# Minibinder design against an ACT domain-containing protein

Target, an ACT domain-containing protein: MAALDHRTELLPFAVSDEPGYSLTHWTQAHWSIRVWGSLGPFWADSFSLALSHARIGISRGFARQDGAGRWIADFLLSPAADAPDPSSLDFLSLASGAASAHDGGPIVLSHYALDGSPDVGPSLYLEVRGPDRLGFLGSLLRALARLELSPREMLITTREGEAFDRFYLKTLTGGVPSDDVRRALEERLDAAVRARRAGPPRPLADVAGPAA

Starting binder: MKYITDEIEIEELEPGVTEITLPNGAIVDLFKNDEEVQVMVDDEEIAEDFNSAIFPADEDAEDENVFQKIVVKIRGVKYLLVIYKDGEVEVYEL

Backbone model:
Amino acid sequence: MAALDHRTELLPFAVSDEPGYSLTHWTQAHWSIRVWGSLGPFWADSFSLALSHARIGISRGFARQDGAGRWIADFLLSPAADAPDPSSLDFLSLASGAASAHDGGPIVLSHYALDGSPDVGPSLYLEVRGPDRLGFLGSLLRALARLELSPREMLITTREGEAFDRFYLKTLTGGVPSDDVRRALEERLDAAVRARRAGPPRPLADVAGPAA
Amino acid sequence: MKYITDEIEIEELEPGVTEITLPNGAIVDLFKNDEEVQVMVDDEEIAEDFNSAIFPADEDAEDENVFQKIVVKIRGVKYLLVIYKDGEVEVYEL
């Protein structure tokens, strides 16, 4: 333990403002990336969407920010067989947010839960379950960003084809979202649940509009 | 300190990737190469405790086959993970 005592004890993002990343190839198709530093409040939506467009999923991860906008994030990357080698990517460029031209897709959920009680601290807790597919996380984060909600913390899990993601959301000023923002979020999430239950587009939608 | 390795499910998903199902139901994934190890969990509490998971340096009589020891706190319970150079893992409840 002596070789790791003080280095592993310190939280890296607590001592660095400069954005950086460390990409690690573990074994087989397993890659992980640690991203840190002063990043924008919505960097993760652009980052996740850009990865999905490169056919690289995020199957597991953790991210949090401090009160000064310094982040640390650990993501397990799941490149598709035809994806570029992750070592060829400039992850800081992906995290810059300046190239957030990638569109988020529609969100489909099997379940969500919100908890805004004081027990979760100065945050709105959001828990979602949905089909695991490329672009799910990024589309969700983009929808949150449109409501000006940034995750203080997020935990990303994918198991047996199901996404299970949890977020502690804050406003851009660091507080709990207003009732109006919560209602807008609930409307968006309810629609995502309804879209899941409706399934693929149906012939009923094609014939549901009798000639007006 | 209680040895619980034989009471839990530990599965090598592939070389260098080990999945541990703890008694409280939490899933811990260990990623290891020749230089380092990384722990990923589905619970936010682990991120806070991972950075405090250092054994005292005064335990010099380490088994030479041990790669790293990590203490994690998951859902209120502390566990010691002993990771060996060959990828085997032993788990203790603290």

All structures and outcomes here are computed predictions, untested by experiment.

## 1. M40W

The calculation strongly favors M40W, which becomes the working design. On binder strand 4, methionine packs against target R60, D74 and L76. Tryptophan gives up a backbone hydrogen bond to R60 but, in a shifted pose, also reaches target G61 and F75. Its broad ring probably covers this part of the sheet more fully.

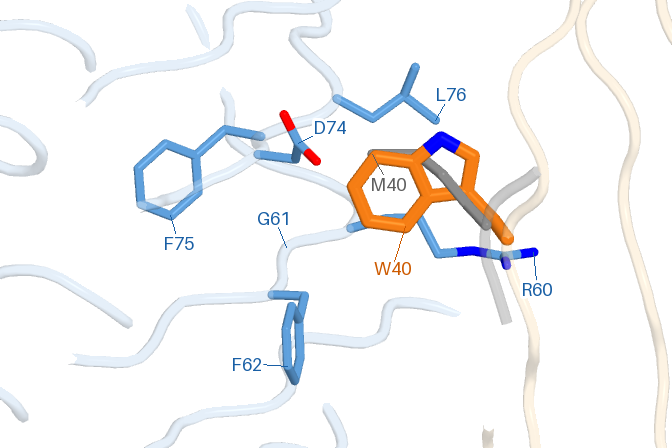
M40W, with the old side chain in gray, the new in orange, and target R60, G61, F62, D74, F75 and L76 in blue. Only one of the repeated predictions is pictured each time, with dashes for its possible hydrogen bonds; the text follows the consensus of the predictions, so the two can differ.

## 2. P23D

The predicted effect of P23D is neutral, so the working design stands. The pose moves, but neither residue at this loop position makes lasting contact with the target.

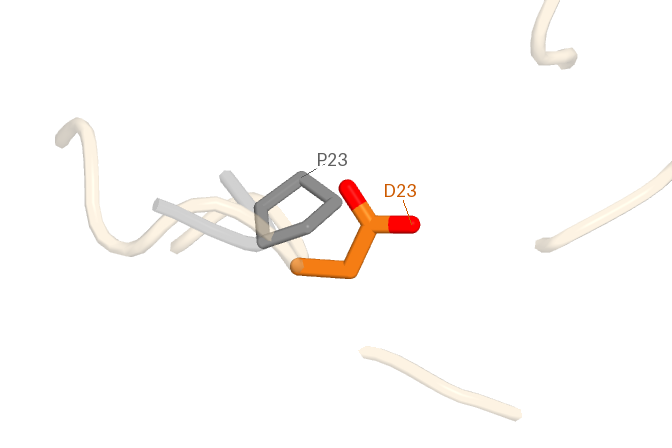
P23D, with no target residue close enough to show.

## 3. T18V/P23D/A47P

T18V/P23D/A47P is favored and carried forward. Binder positions 18 (strand 2) and 23 stay off the interface, while loop residue 47 moves from target Y125 to L155. In the new pose, binder I46 meets target Y125 and Y168, and binder E44 gains a backbone hydrogen bond to target R166. Proline may stiffen the loop usefully, though it is not tested alone.

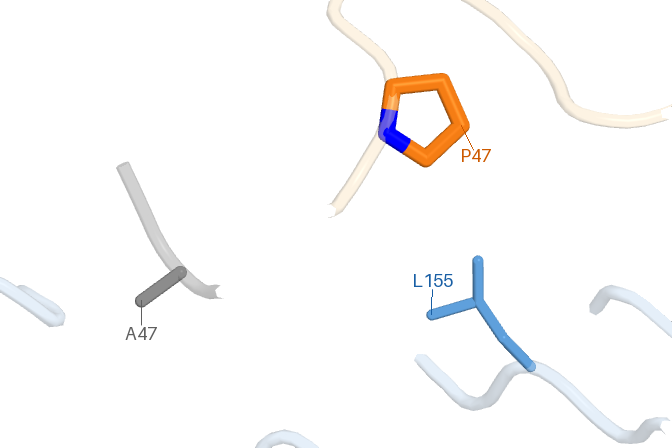
A47P beside target L155, with the old binder overlaid on the new pose.

## 4. F50T

F50T has a negative predicted effect and is dropped. The loop phenylalanine rests against target L10, L11, F62 and I72, whereas threonine finds no stable partner and the pose shifts. A small polar side chain seems a poor match for this hydrophobic patch.

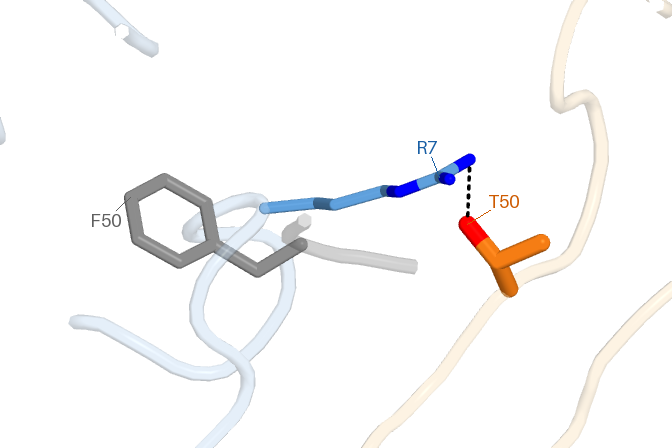
F50T near target R7, with the old binder overlaid on the new pose.

## 5. I46N

The calculation favors I46N, and it joins the working design. This loop position stops touching target Y125 and Y168, but as the binder resettles, its D42 forms a salt bridge with target R166 and its F50 reaches target G61 and L155. The benefit may therefore be indirect.

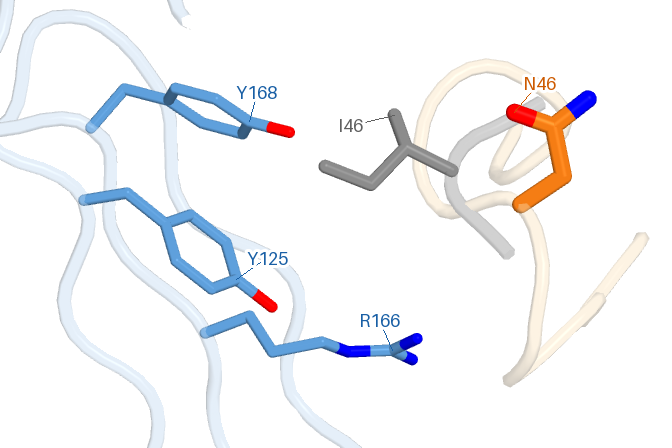
I46N with target Y125, R166 and Y168.

## 6. F31W/E36L/D42E

F31W/E36L/D42E is strongly disfavored and set aside. Binder positions 31 (strand 3) and 36 (strand 4) keep their partners. Also on strand 4, the longer acid at 42 holds target R159 but loses R166, and binder E44 loses its salt bridge to target R129. Disturbed charge pairing may contribute, but no single change can be blamed.

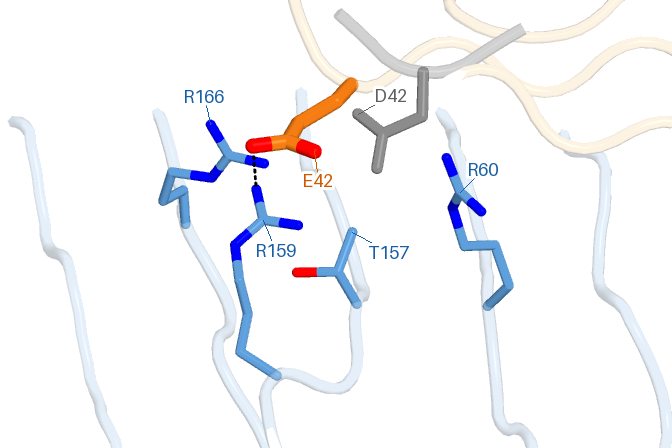
D42E with target R60, T157, R159 and R166.

## 7. F31V

For F31V the predicted effect is negative, so phenylalanine stays. Its ring spans target W26, H30 and L76. Valine retains W26 and L76 but appears too short to reach H30.

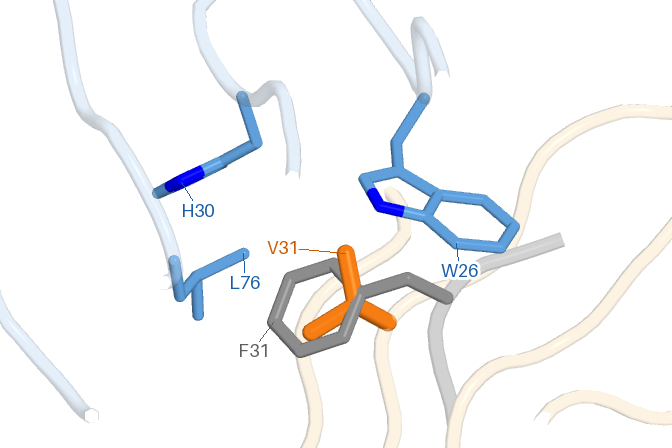
F31V with target W26, H30 and L76.

## 8. F31M

The calculation strongly disfavors F31M, and it is not kept. Methionine touches the same target residues as phenylalanine, although binder E44 loses target R129 and binder F50 loses target G61. A flat, rigid ring may fit better than a flexible chain, but the local contacts do not explain why methionine fares worse than valine.

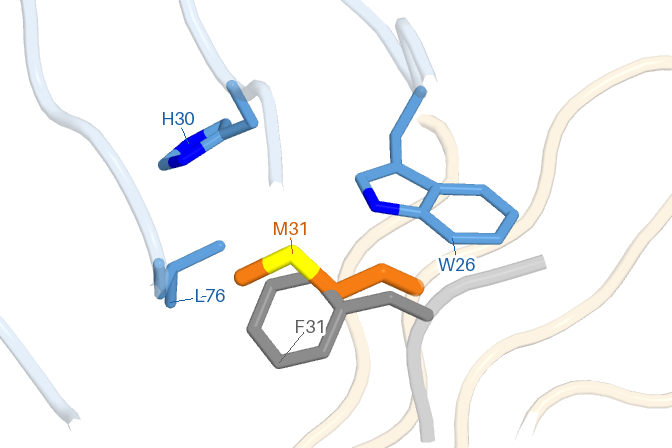
F31M with target W26, H30 and L76.

## 9. D29L/V37W

D29L/V37W has a large negative predicted effect and is discarded. In the working design, D29 on strand 3 forms salt bridges with target R60 and R159, while V37 on strand 4 only grazes target W26. The mutant cannot be placed reliably on the target. Lost charge pairing, added bulk or both could be responsible.

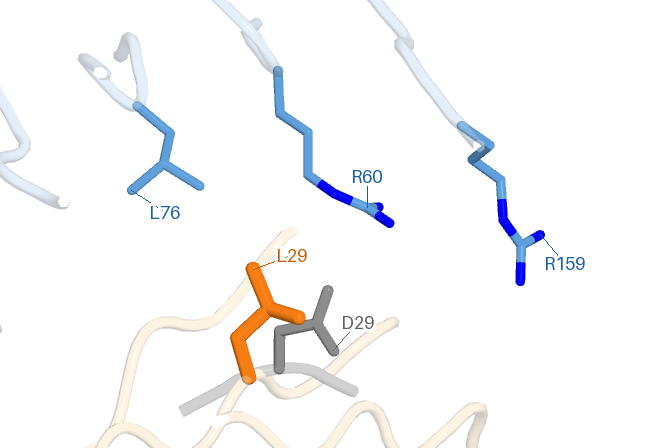
D29L with target R60, L76 and R159.

## 10. I27Y/W40L/F50L

I27Y/W40L/F50L is heavily disfavored, leaving the working design unchanged. On binder strand 3, residue 27 still lies against target R159. Leucine at 40 loses the tryptophan's whole patch and merely brushes target F62, and leucine at 50 keeps only target L155. Shrinking both aromatic side chains is a plausible cause.

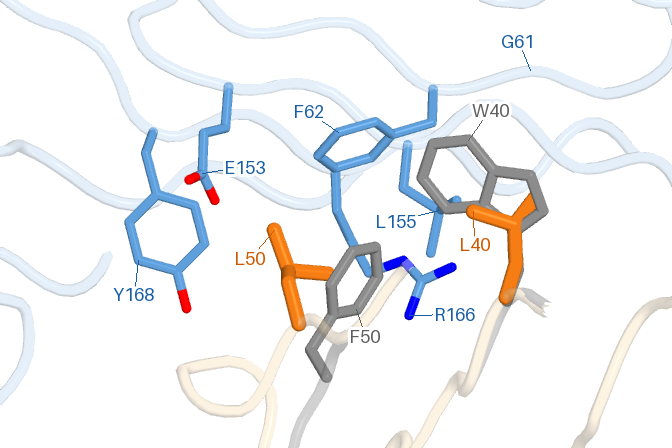
F50L and W40L with target G61, F62, E153, L155, R166 and Y168, the old binder overlaid on the new pose.

## 11. E19I/V37A/D42S

The calculation is indifferent to E19I/V37A/D42S, which is not adopted. On binder strand 2, residue 19 trades a salt bridge with target R159 for packing against R60. Binder residue 37 remains marginal, and serine at 42 loses the bridges to target R159 and R166. New packing in the shifted pose, including binder E14 and V17 against target H30, may compensate.

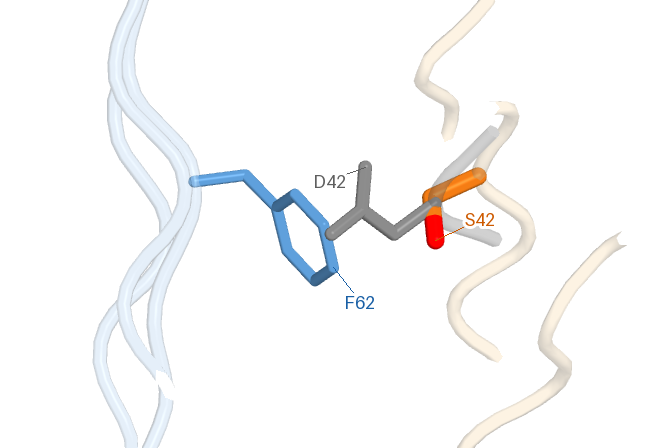
D42S with target F62, the old binder overlaid on the new pose.

## 12. D42N

D42N is disfavored, and aspartate is retained. The similarly sized but neutral amide only skims target R60, T157 and R166, without the salt bridges to R159 and R166. Binder E44 also loses target R129. The charge seems useful in this pose, although mutant 11 suggests that other changes can offset its loss.

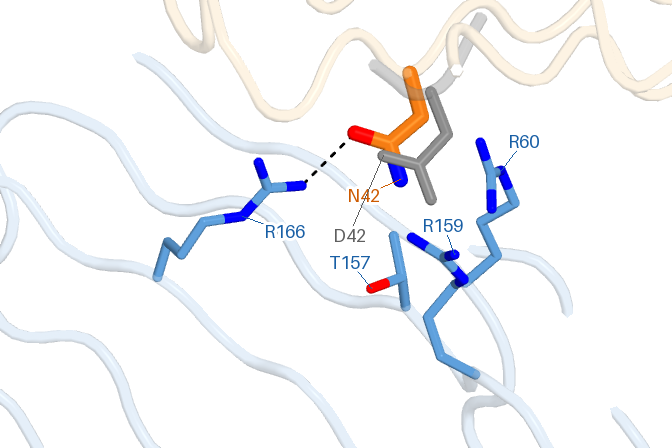
D42N with target R60, T157, R159 and R166.

## 13. P15V/F31Q

The predicted effect of P15V/F31Q is strongly negative, and neither change is kept. Binder loop residue 15 loses a backbone hydrogen bond to target T27, and glutamine at 31 loses target H30. This fits a preference for phenylalanine at 31, though P15V may share the cost.

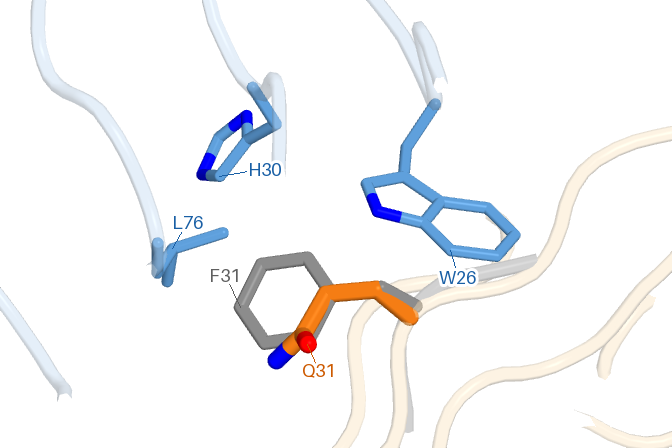
F31Q with target W26, H30 and L76.

## 14. Q38Y/P47V

The calculation disfavors Q38Y/P47V, so it is dropped. On binder strand 4, tyrosine packs more widely than glutamine but forfeits hydrogen bonds to target W26 and S32. Valine at 47 engages target Y125 and Y168, whereas proline makes only glancing contacts. As the pose shifts, binder W40 slips off target D74 and F75, so the new contacts may come at the expense of better ones.

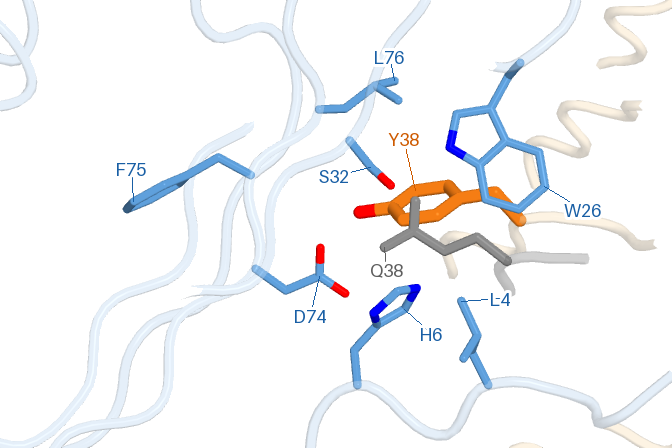
Q38Y with target L4, H6, W26, S32, D74, F75 and L76.

## 15. E48Q/D49Q/F50N

E48Q/D49Q/F50N has a negative predicted effect and is not carried forward. Binder loop residues 48 and 49 leave target R7, while 48 and 50 gain backbone hydrogen bonds to target R64. Asparagine at 50 keeps target F62 and L155 but loses G61. Removing the ring, or the acids near an arginine, may outweigh the new bonds.

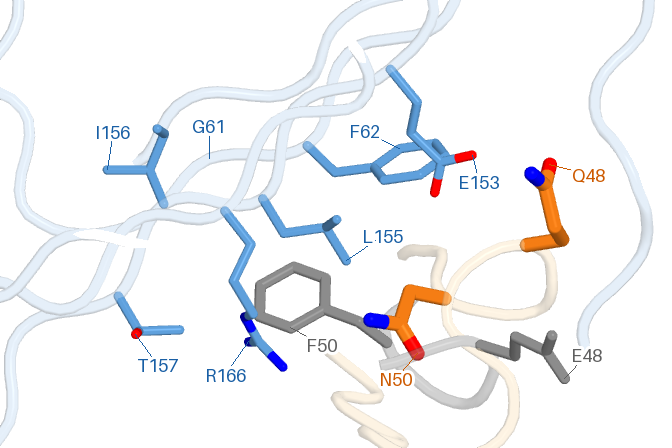
F50N and E48Q with target G61, F62, E153, L155, I156, T157 and R166.

## 16. F31V/N33Q

F31V/N33Q is strongly disfavored and discarded. In the working design, loop residue N33 hydrogen-bonds to the backbone of target H25 and, like binder F31, leans on target W26. No dependable pose emerges for the mutant. Since F31V alone costs less, the longer amide at 33 probably adds to the damage.

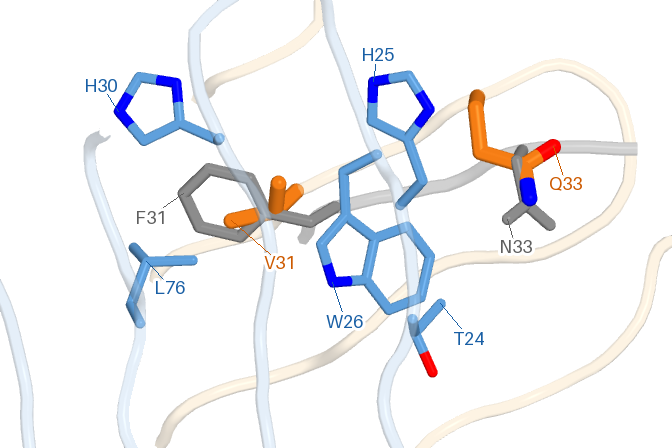
F31V and N33Q with target T24, H25, W26, H30 and L76.

## 17. I8V/D60E

The predicted effect of I8V/D60E is positive, and it becomes the working design. Both are conservative changes in binder loops, with no persistent target contact before or after. The contacts do not explain the gain.

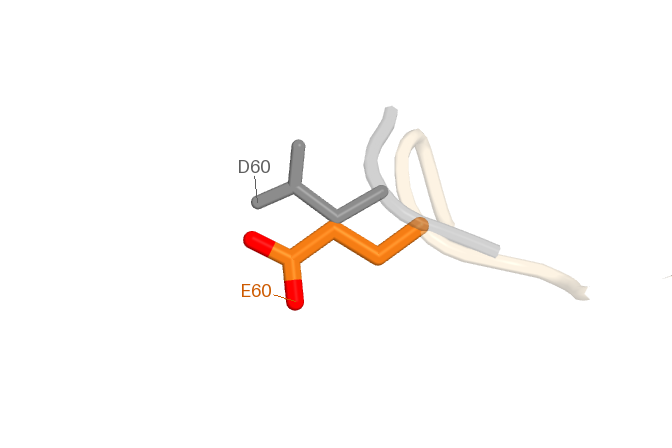
D60E, with no target residue close enough to show.

## What the predictions favor

The best design carries I8V/T18V/P23D/M40W/I46N/A47P/D60E. It is strongly favored over the start, and its interface is predicted with confidence.

Final binder: MKYITDEVEIEELEPGVVEITLDNGAIVDLFKNDEEVQVWVDDEENPEDFNSAIFPADEEAEDENVFQKIVVKIRGVKYLLVIYKDGEVEVYEL

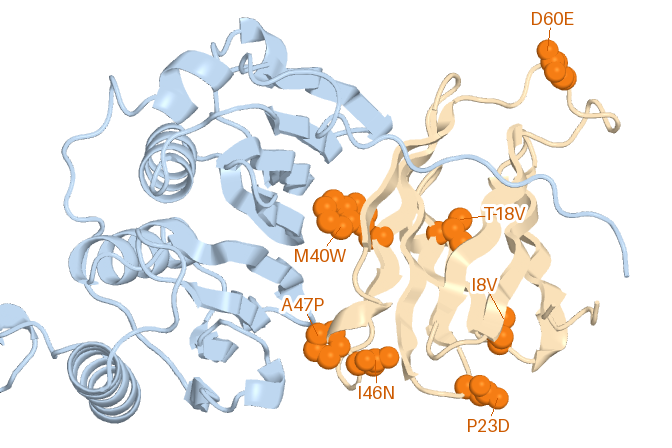
The final complex, with the target in pale blue, the binder in pale orange and side chains that differ from the start as orange spheres.

The predictions favor aromatic side chains laid against the target's strands. Tryptophan at binder position 40 covers target R60, G61 and D74 to L76, and gives the clearest single gain. Phenylalanine suits binder position 31, against target W26, H30 and L76, and position 50, against target F62, L155 and T157.

Around these rings, the target's arginines call for acids. Binder E19 pairs with target R159, D29 with target R60 and R159, D42 with target R159 and R166, and E44 with target R129. Only D42 is tested alone. Near target W26, the binder's amides N33 and Q38 supply hydrogen bonds that appear worth keeping. In the binder loop after strand 4, asparagine is favored over isoleucine at 46 despite making less contact.

The calculation argues against replacing binder F31, shrinking W40 or F50, or neutralizing D42 without compensation. Mutants that include D29L, N33Q or Q38Y are also disfavored, though each carries another change. Extra packing is no guarantee of better predicted binding, particularly when it displaces the aromatic contacts.